# Side-chain swaps in a minibinder against a DUF5675 domain-containing protein

The surface covered on the target, a DUF5675 domain-containing protein, ran from one face of a helix across a strand to the neighbouring loops. A 76-residue minibinder lay against it with its second and third helices.

Target sequence: MKLTVERFEYGTDYCIGRLYIDGVYFCYTLEDKVREVIGRPTVMWKVTGETAIPEGTYDLVIDYSPHFKKKLPHILDVPGFEGVRLHSGNSPKDTEGCILVGQTWSGNNFIGNSRLVFDSLFQRLSEALEPHQIQVKDSSP

Starting binder: GAEEEADEAELARLQREFAELGYDIPDVTDVSDEELLAISHRGDQELVAAGNVDLARIDDLFNALYDVVKRRRARR

The two are predicted to dock like this:
Amino acid sequence: MKLTVERFEYGTDYCIGRLYIDGVYFCYTLEDKVREVIGRPTVMWKVTGETAIPEGTYDLVIDYSPHFKKKLPHILDVPGFEGVRLHSGNSPKDTEGCILVGQTWSGNNFIGNSRLVFDSLFQRLSEALEPHQIQVKDSSP
Amino acid sequence: GAEEEADEAELARLQREFAELGYDIPDVTDVSDEELLAISHRGDQELVAAGNVDLARIDDLFNALYDVVKRRRARR
């Protein structure tokens, strides 16, 4: 199953995108601020716990998180980031570099109805055959 | 039993709170997760359009609705 996050709203402490499942729109996403400078090492632009992951295509698996003590989607091999997951949450303070999912967005740094939407996404990933991938795309030139 | 009565009371409370904010919840007795997604999506849009600005309260109400629906489903 292939997920695509198309970022479209770049705020001072957040980034909003649209999540597509196999090319079909599913929900909004929320990440921390996009700070990536193309051609520069992550260490030069990352602010720990407050930075969106670099754009790219990553392998996605469901595995156990010792930290959260449950299975979550895990975005693998992200340069300069560890433990990057998809999960539920509403605002930048919930994400710490992860990607949050939500059904609704009203032009700010808050996404709504995140728990129900995340559980729906998790069920689809759990029922679909591996391998899975997630592509994260910036819309800015 | 007592659990069913508590869930019915919680649903009645949620229906009243949503109605006060401007959204009449459809019957959720036998809804699927996809139907609940649609109910919640439409409701959020209507509540925001009605001028509600407390997004965290709106989110709490939909989370509580999801919780009551899940509890009732598990007992069937």
């Amino acid at each position: 199953m292939k997920l695509t996050v198309e970022r479209f709203e770049y705020g001072t402490d957040y980034c909003i995108g649209r999540l597509y499942i196999d090319g079909v729109y599913f929900c909004y996403t929320l990440e921390d601020k996009v700070r990536e400078v193309i051609g520069r090492p992550t260490v030069m632009w990352k602010v720990t716990g407050e930075t969106a992951i670099p754009e790219g295509t990553y392998d996605l698996v469901i595995d156990y998180s010792p930290h959260f003590k449950k299975k979550l989607p895990h975005i693998l091999d992200v340069p300069g980031f560890e433990g990057v997951r998809l999960h539920s949450g509403n605002s930048p303070k919930d994400t710490e570099g992860c990607i949050l999912v939500g059904q609704t967005w009203s032009g700010n740094n808050f996404i709504g109805n995140s728990r129900l939407v995340f559980d729906s996404l998790f069920q689809r990933l759990s029922e679909a055959l591996e391998p899975h991938q997630i592509q994260v795309k910036d819309s800015s030139p | 039993g007592a659990e069913e009565e508590a869930d019915e009371a919680e649903l009645a409370r949620l229906q009243r709170e949503f109605a006060e904010l401007g959204y009449d919840i459809p019957d959720v007795t036998d809804v699927s997760d996809e139907e609940l997604l649609a109910i919640s999506h439409r409701g959020d849009q209507e509540l925001v359009a009605a001028g509600n600005v407390d997004l965290a309260r709106i989110d709490d109400l939909f989370n509580a609705l999801y919780d009551v629906v899940k509890r009732r489903r598990a007992r069937r």

The target's helix presented hydrophobic L116 and V117 beside charged R115 and D119. The strand supplied Q103, and the loops N90, T104, F110 and N113. Below, residues numbered above 76 are the target's, and the rest are the binder's unless marked otherwise.

All structures and outcomes came from computation, and none from experiment. Each step made two swaps together in the running best, initially the starting binder, and kept them only if predicted binding improved.

## Step 1: L36F and D59Q

Introducing L36F and D59Q sharply lowered predicted binding. L36 in helix 2 had rested on L116, while D59 in helix 3 had hydrogen-bonded to N90 and the N113 backbone and lain against F110. The variant could not be placed reliably. A bulkier ring or a longer, uncharged side chain may have spoiled the fit.

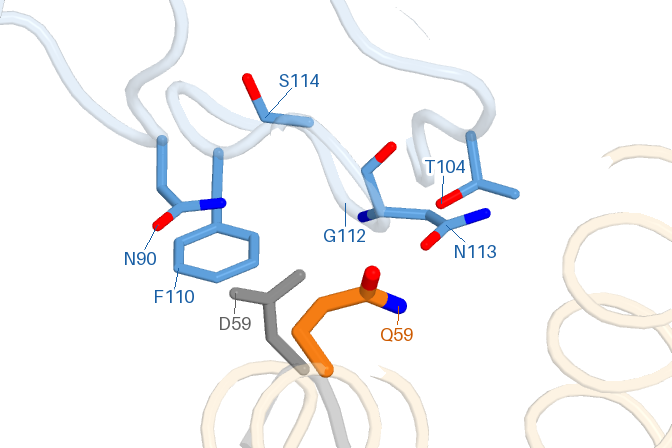
D59Q on the earlier pose near N90, F110 and N113, with the old side chain gray, the new one orange and target residues blue. Throughout, dashed lines are the polar contacts of just the one model drawn; the text counts only contacts that most of the models share.

## Step 2: N63Y and Y66L

N63Y with Y66L was likely very detrimental to binding. In helix 3, N63 had touched R115, and Y66 had spanned R115, L116 and D119, hydrogen-bonding to the last. No dependable complex emerged. Leucine could not supply that bond, and a tyrosine at 63 evidently did not compensate.

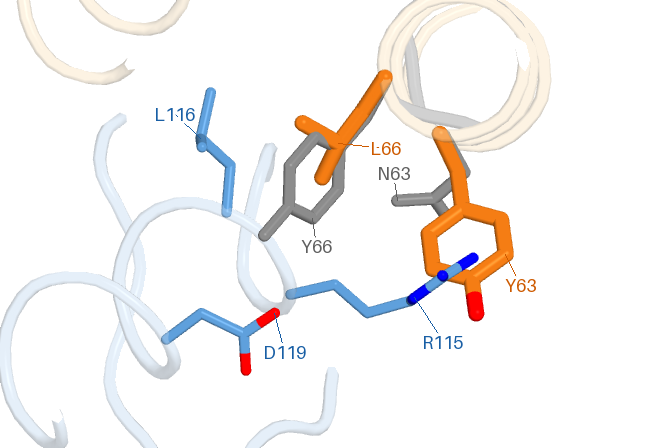
Y66L and N63Y on the earlier pose, beside R115, L116 and D119.

## Step 3: L55I and Y66V

L55I with Y66V was a large predicted loss for binding. L55 in helix 3 had leaned on F110, and the new arrangement was too uncertain to read. Both replacements branch close to the backbone, which helices tend to disfavor, and valine lacks tyrosine's reach and hydroxyl.

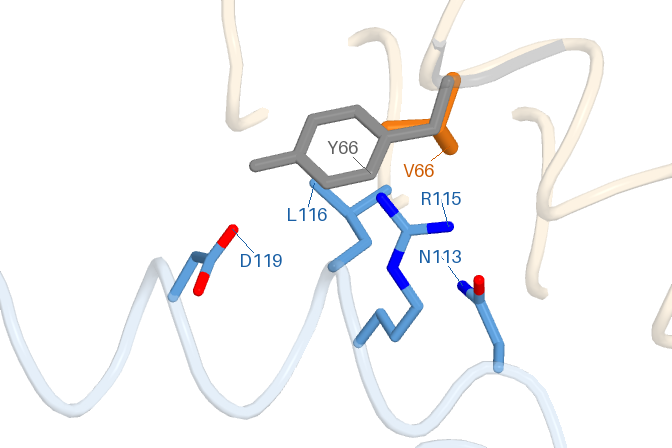
Y66V on the earlier pose, near R115, L116 and D119.

## Step 4: D67E and K70R

According to the prediction, the D67E and K70R variant bound far worse than the running best. E67 kept the aspartate's salt bridge to R115 and added packing there. R70, like the lysine, sat near the similarly charged R115, but also paired with D119. These apparently favorable contacts did not explain the drop.

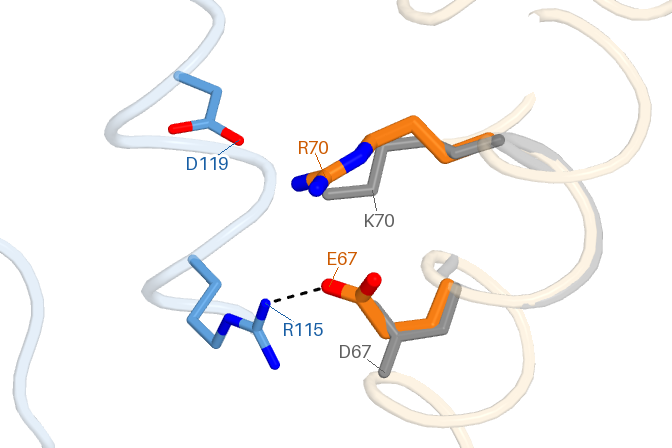
K70R and D67E beside R115 and D119.

## Step 5: S40T and L55F

For the S40T and L55F variant, binding was expected to be stronger than the running best's. S40 in helix 2 had only grazed Q103, N113 and L116, whereas T40 hydrogen-bonded to Q103 and N113. F55 kept the contact with F110 and reached S106, and F62 settled against N113.

Threonine's methyl may have steadied its hydroxyl, and the phenyl ring may have covered the loop better, though the two effects could not be separated. Both swaps entered the running best.

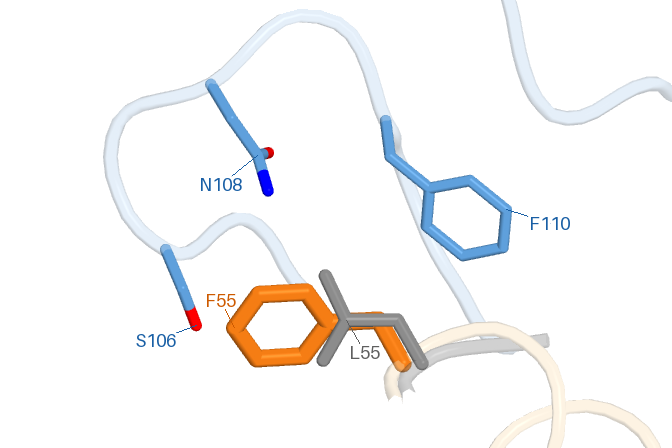
L55F near S106, N108 and F110.

## Step 6: L36I and D44E

The predicted effect of L36I and D44E on binding was strongly negative. I36 scarcely reached L116, where leucine had packed. In helix 2, D44 had rested on T104, while E44 hydrogen-bonded to T104 and the N113 backbone and reached G112. Elsewhere, D33 left L116, D59 left F110 and F62 left N113. The lost packing may have outweighed the new contacts.

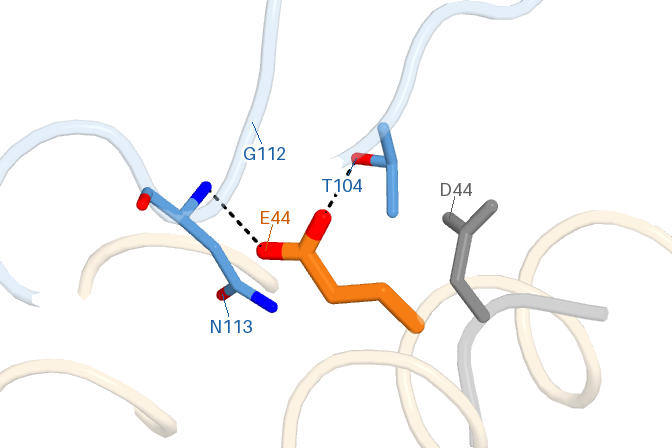
D44E beside T104, G112 and N113.

## Step 7: L37P and N63D

Introducing L37P and N63D greatly lowered predicted binding. In helix 2, L37 had covered L116 and V117, with its backbone hydrogen-bonded to Q103. Proline kept all but V117, and D63 moved closer to R115 than the asparagine had been. However, T40 lost its bond to N113, Y66 came off R115, and D33 left L116. Proline, lacking a backbone NH, may have disturbed the helix.

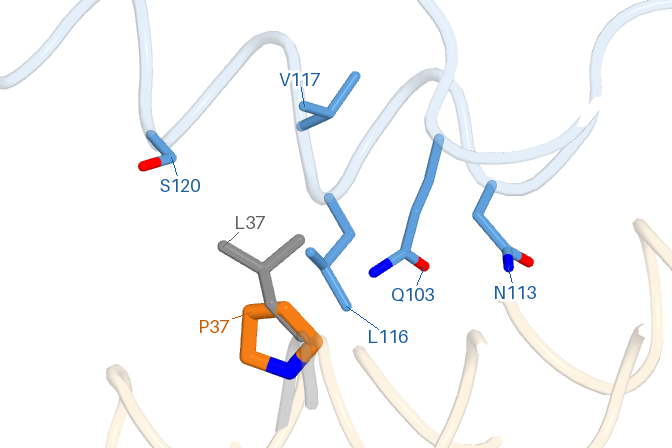
L37P near Q103, L116 and V117.

## Step 8: L37E and K70Y

L37E with K70Y was likely to harm binding severely, and the variant found no convincing position on the target. Tyrosine removed the positive charge near R115, but glutamate replaced a leucine that had covered L116 and V117. Burying a carboxylate there would plausibly be costly.

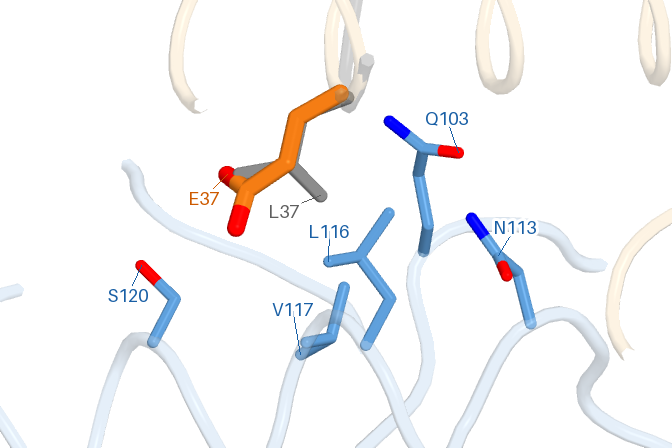
L37E on the earlier pose, near Q103, L116 and V117.

## Step 9: L37V and D44Q

L37V with D44Q was a major loss for modelled binding. Valine still touched L116 but gave up V117 and the backbone bond to Q103. Q44 added a hydrogen bond to T104, while T40 lost its bonds to Q103 and N113, and D33 left L116. A shorter side chain at 37 may have changed how helix 2 sat.

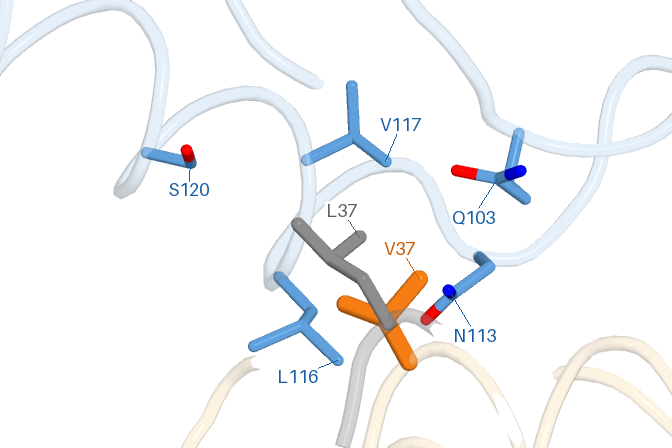
L37V near Q103, L116 and V117.

## Step 10: F62Y and N63K

According to the prediction, the F62Y and N63K variant bound much more weakly than the running best. F62 in helix 3 had lain against N113, and N63 had just brushed R115. Lysine near that arginine could have been repelled, but without a trustworthy complex neither swap could be singled out.

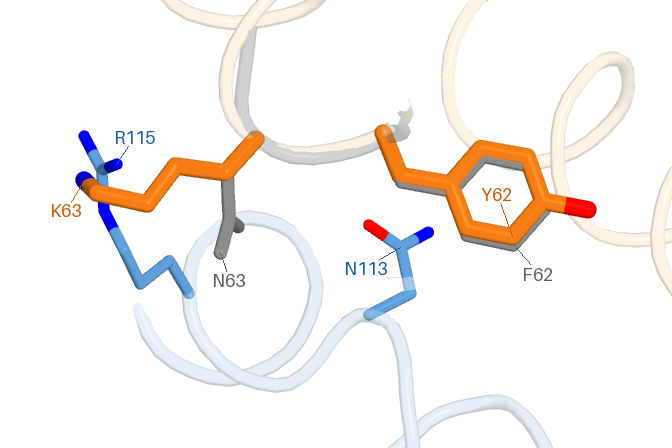
F62Y and N63K on the earlier pose, beside N113 and R115.

## Step 11: D33S and D59H

For the D33S and D59H variant, expected binding was far weaker than the running best's, and its placement was unreliable. D33 in helix 2 had touched L116, which the smaller serine might have missed. Histidine was probably a poor stand-in for the compact carboxylate bridging N90 and the N113 backbone.

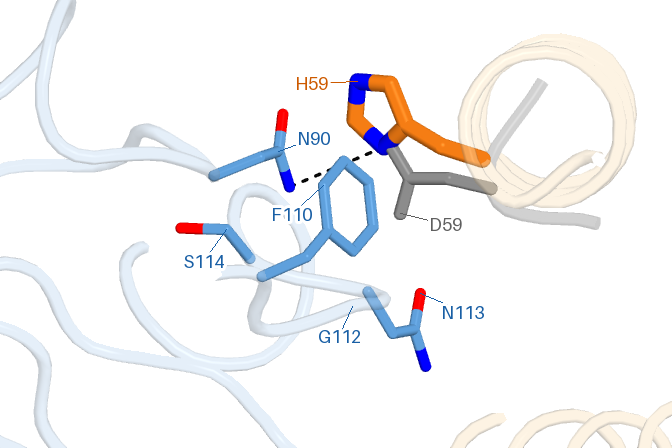
D59H near N90, F110 and N113.

## Step 12: D44Y and D67Q

The computed effect of D44Y and D67Q on binding was strongly negative, leaving no credible pose to inspect. Tyrosine put a large ring where aspartate had met T104, and neutral glutamine could not preserve the salt bridge to R115. Either could have contributed.

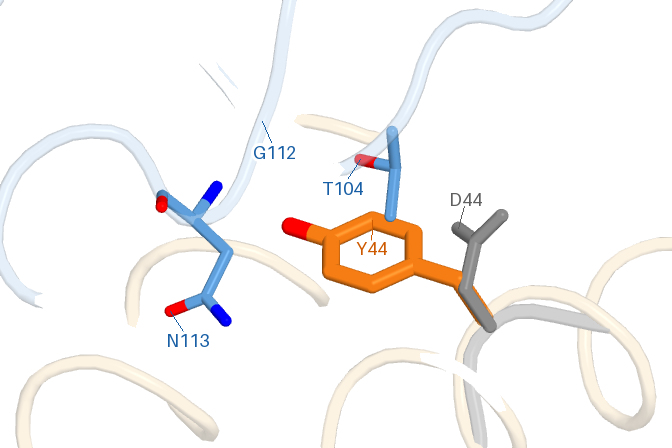
D44Y on the earlier pose, beside T104, G112 and N113.

## Step 13: T40Q and A56F

Introducing T40Q and A56F steeply lowered predicted binding. T40 had linked Q103 and N113, and A56 in helix 3 had sat just within reach of F110. The new contacts could not be established. Glutamine may have overshot the threonine's partners, or the ring may have crowded the loop.

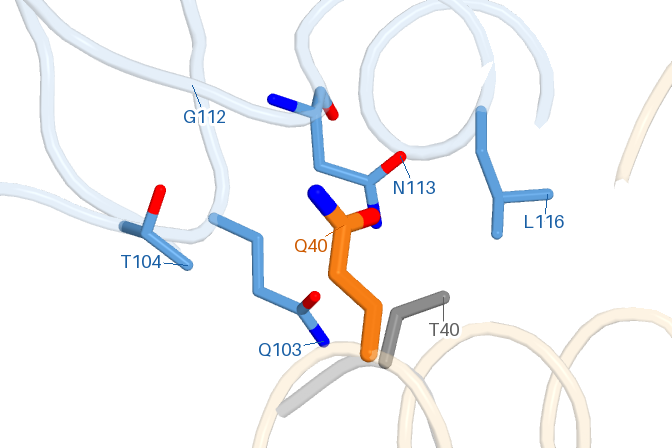
T40Q on the earlier pose, near Q103, T104 and N113.

## Step 14: L37M and A56Q

L37M with A56Q was likely beneficial for binding, relative to the running best. M37 retained L116 and the backbone bond to Q103, though not V117, and Q56 lay against F110, which alanine had hardly reached. T40 traded its hydrogen bonds for packing on N113, and H41 lost its backbone bond to Q103.

These mixed changes only partly explained the gain. Methionine's flexible, nonpolar chain or the added cover on F110 may have helped. Both swaps were carried forward.

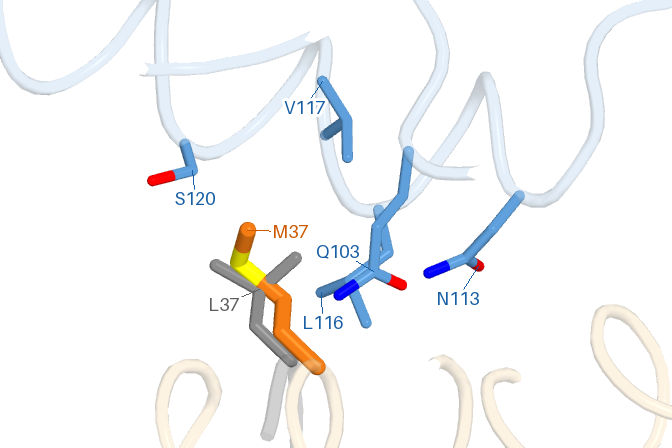
L37M near Q103, L116 and V117.

## Step 15: M37S and F55Y

M37S with F55Y was a heavy predicted loss for binding. Serine added a hydrogen bond to Q103 but abandoned L116, as did D33. Y55 stayed on F110 and lost S106. Uncovering the hydrophobic L116 may have cost more than a polar contact could repay.

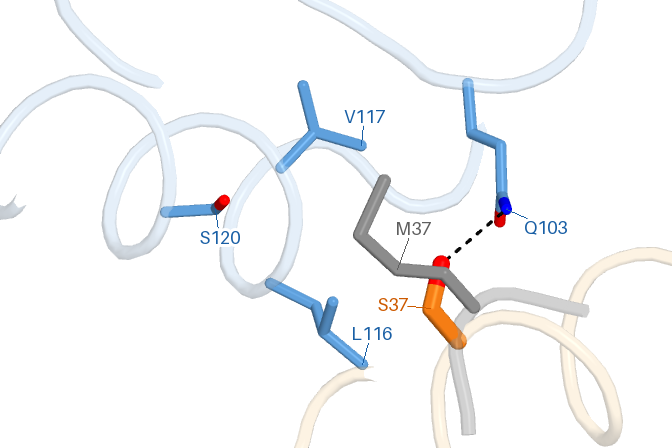
M37S near Q103, L116 and V117.

## Step 16: M37E and D59E

According to the prediction, the M37E and D59E variant bound far worse than the running best, with no well-defined pose. Position 37 again brought a charge toward L116. E59 preserved the aspartate's charge, but its extra methylene may have misaligned the bonds to N90 and N113.

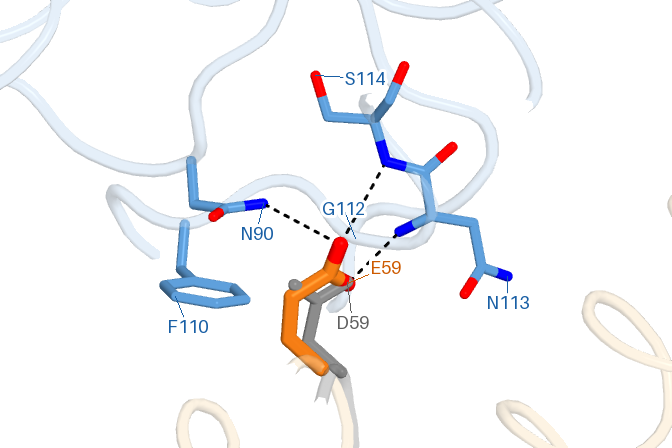
D59E near N90, F110 and N113.

## Step 17: T40Y and Y66N

For the T40Y and Y66N variant, binding was expected to be much weaker than the running best's. Y40 extended the threonine's packing on N113 to T104 and G112 and hydrogen-bonded to the N113 backbone. N66 only skimmed N113 and L116, losing the tyrosine's packing and its bond to D119. The extra loop contacts apparently could not offset a looser hold on the target's helix.

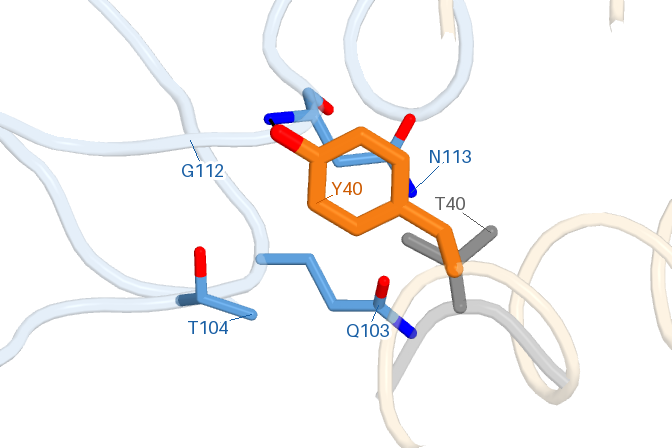
T40Y beside Q103, T104, G112 and N113.

## Step 18: D33N and F62Y

The predicted effect of D33N and F62Y on binding was positive. N33 touched L116 as the aspartate had, but without a charge. Y62 rested on N113, where F62 by then had no steady contact. T40 recovered its hydrogen bonds to Q103 and N113, and H41 its backbone bond to Q103.

A neutral residue may have been better suited to the neighbourhood of L116 and D119. F62Y had also appeared in step 10, so that loss probably reflected N63K or the earlier background. Both swaps joined the running best.

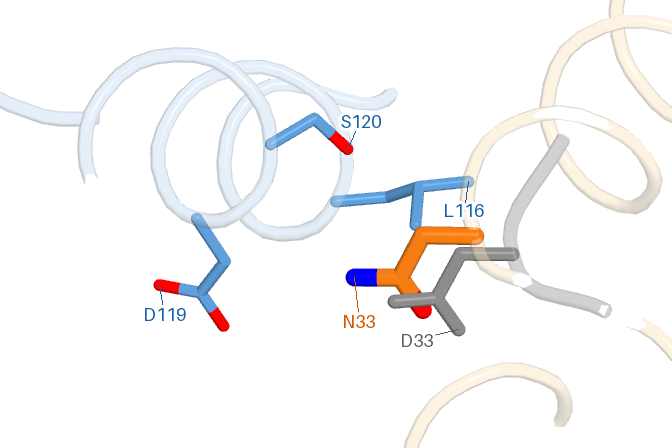
D33N near L116, D119 and S120.

## Step 19: A38Y and Y66E

Introducing A38Y and Y66E markedly lowered predicted binding. Neither alanine nor tyrosine at 38, in helix 2, made steady contact with the target. E66 formed a salt bridge with R115 and kept contact with L116, including a bond to its backbone. However, it set a negative charge beside D119, the tyrosine's hydrogen-bond partner. That repulsion and the missing ring were the likelier causes.

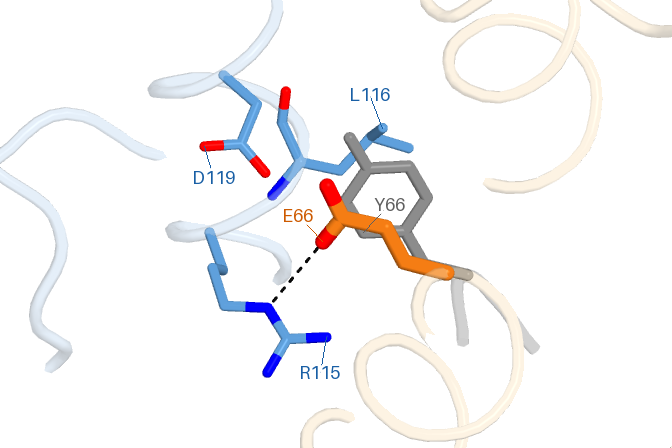
Y66E beside R115, L116 and D119.

## The best design

The best design came from step 18 and carried D33N, L37M, S40T, L55F, A56Q and F62Y. Its predicted binding was far better than the starting binder's, and its interface was modelled with confidence.

Final binder: GAEEEADEAELARLQREFAELGYDIPDVTDVSNEELMAITHRGDQELVAAGNVDFQRIDDLYNALYDVVKRRRARR

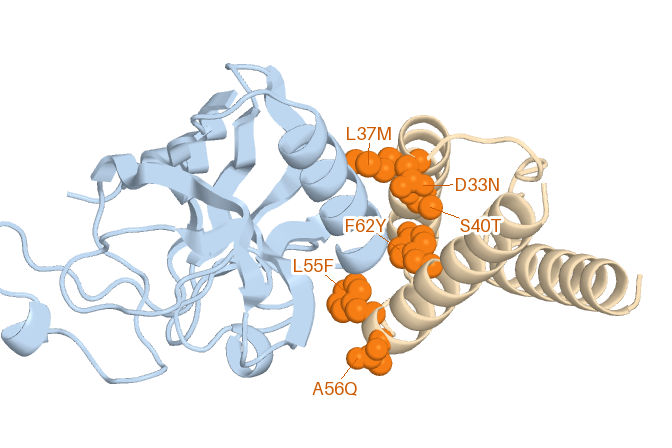
The final complex, with the target pale blue, the binder pale orange and the side chains that differ from the start as orange spheres.

## What this target wants

The predictions favored a well-covered L116, surrounded by N33, L36, M37 and Y66. Position 37 suited a long, nonpolar side chain, and in the final model methionine also reached V117 and the target's F26. Nearby, E34 formed a salt bridge with R124. Tyrosine at 66 combined broad packing with a hydrogen bond to D119, while D67 paired with R115.

Along the strand and loops, the predictions favored short polar side chains: T40 between Q103 and N113, D44 against T104, and D59 between N90 and the N113 backbone. The aromatic F55 covered S106 and F110, and Y62 lay on N113.

The changes to avoid, by these predictions, were a short, charged or proline residue at 37, and replacement of D44, D59 or Y66. Added hydrogen bonds or salt bridges often accompanied large predicted losses, especially where packing slipped elsewhere. Because every swap was tested with a partner, these preferences for individual positions remained inferences.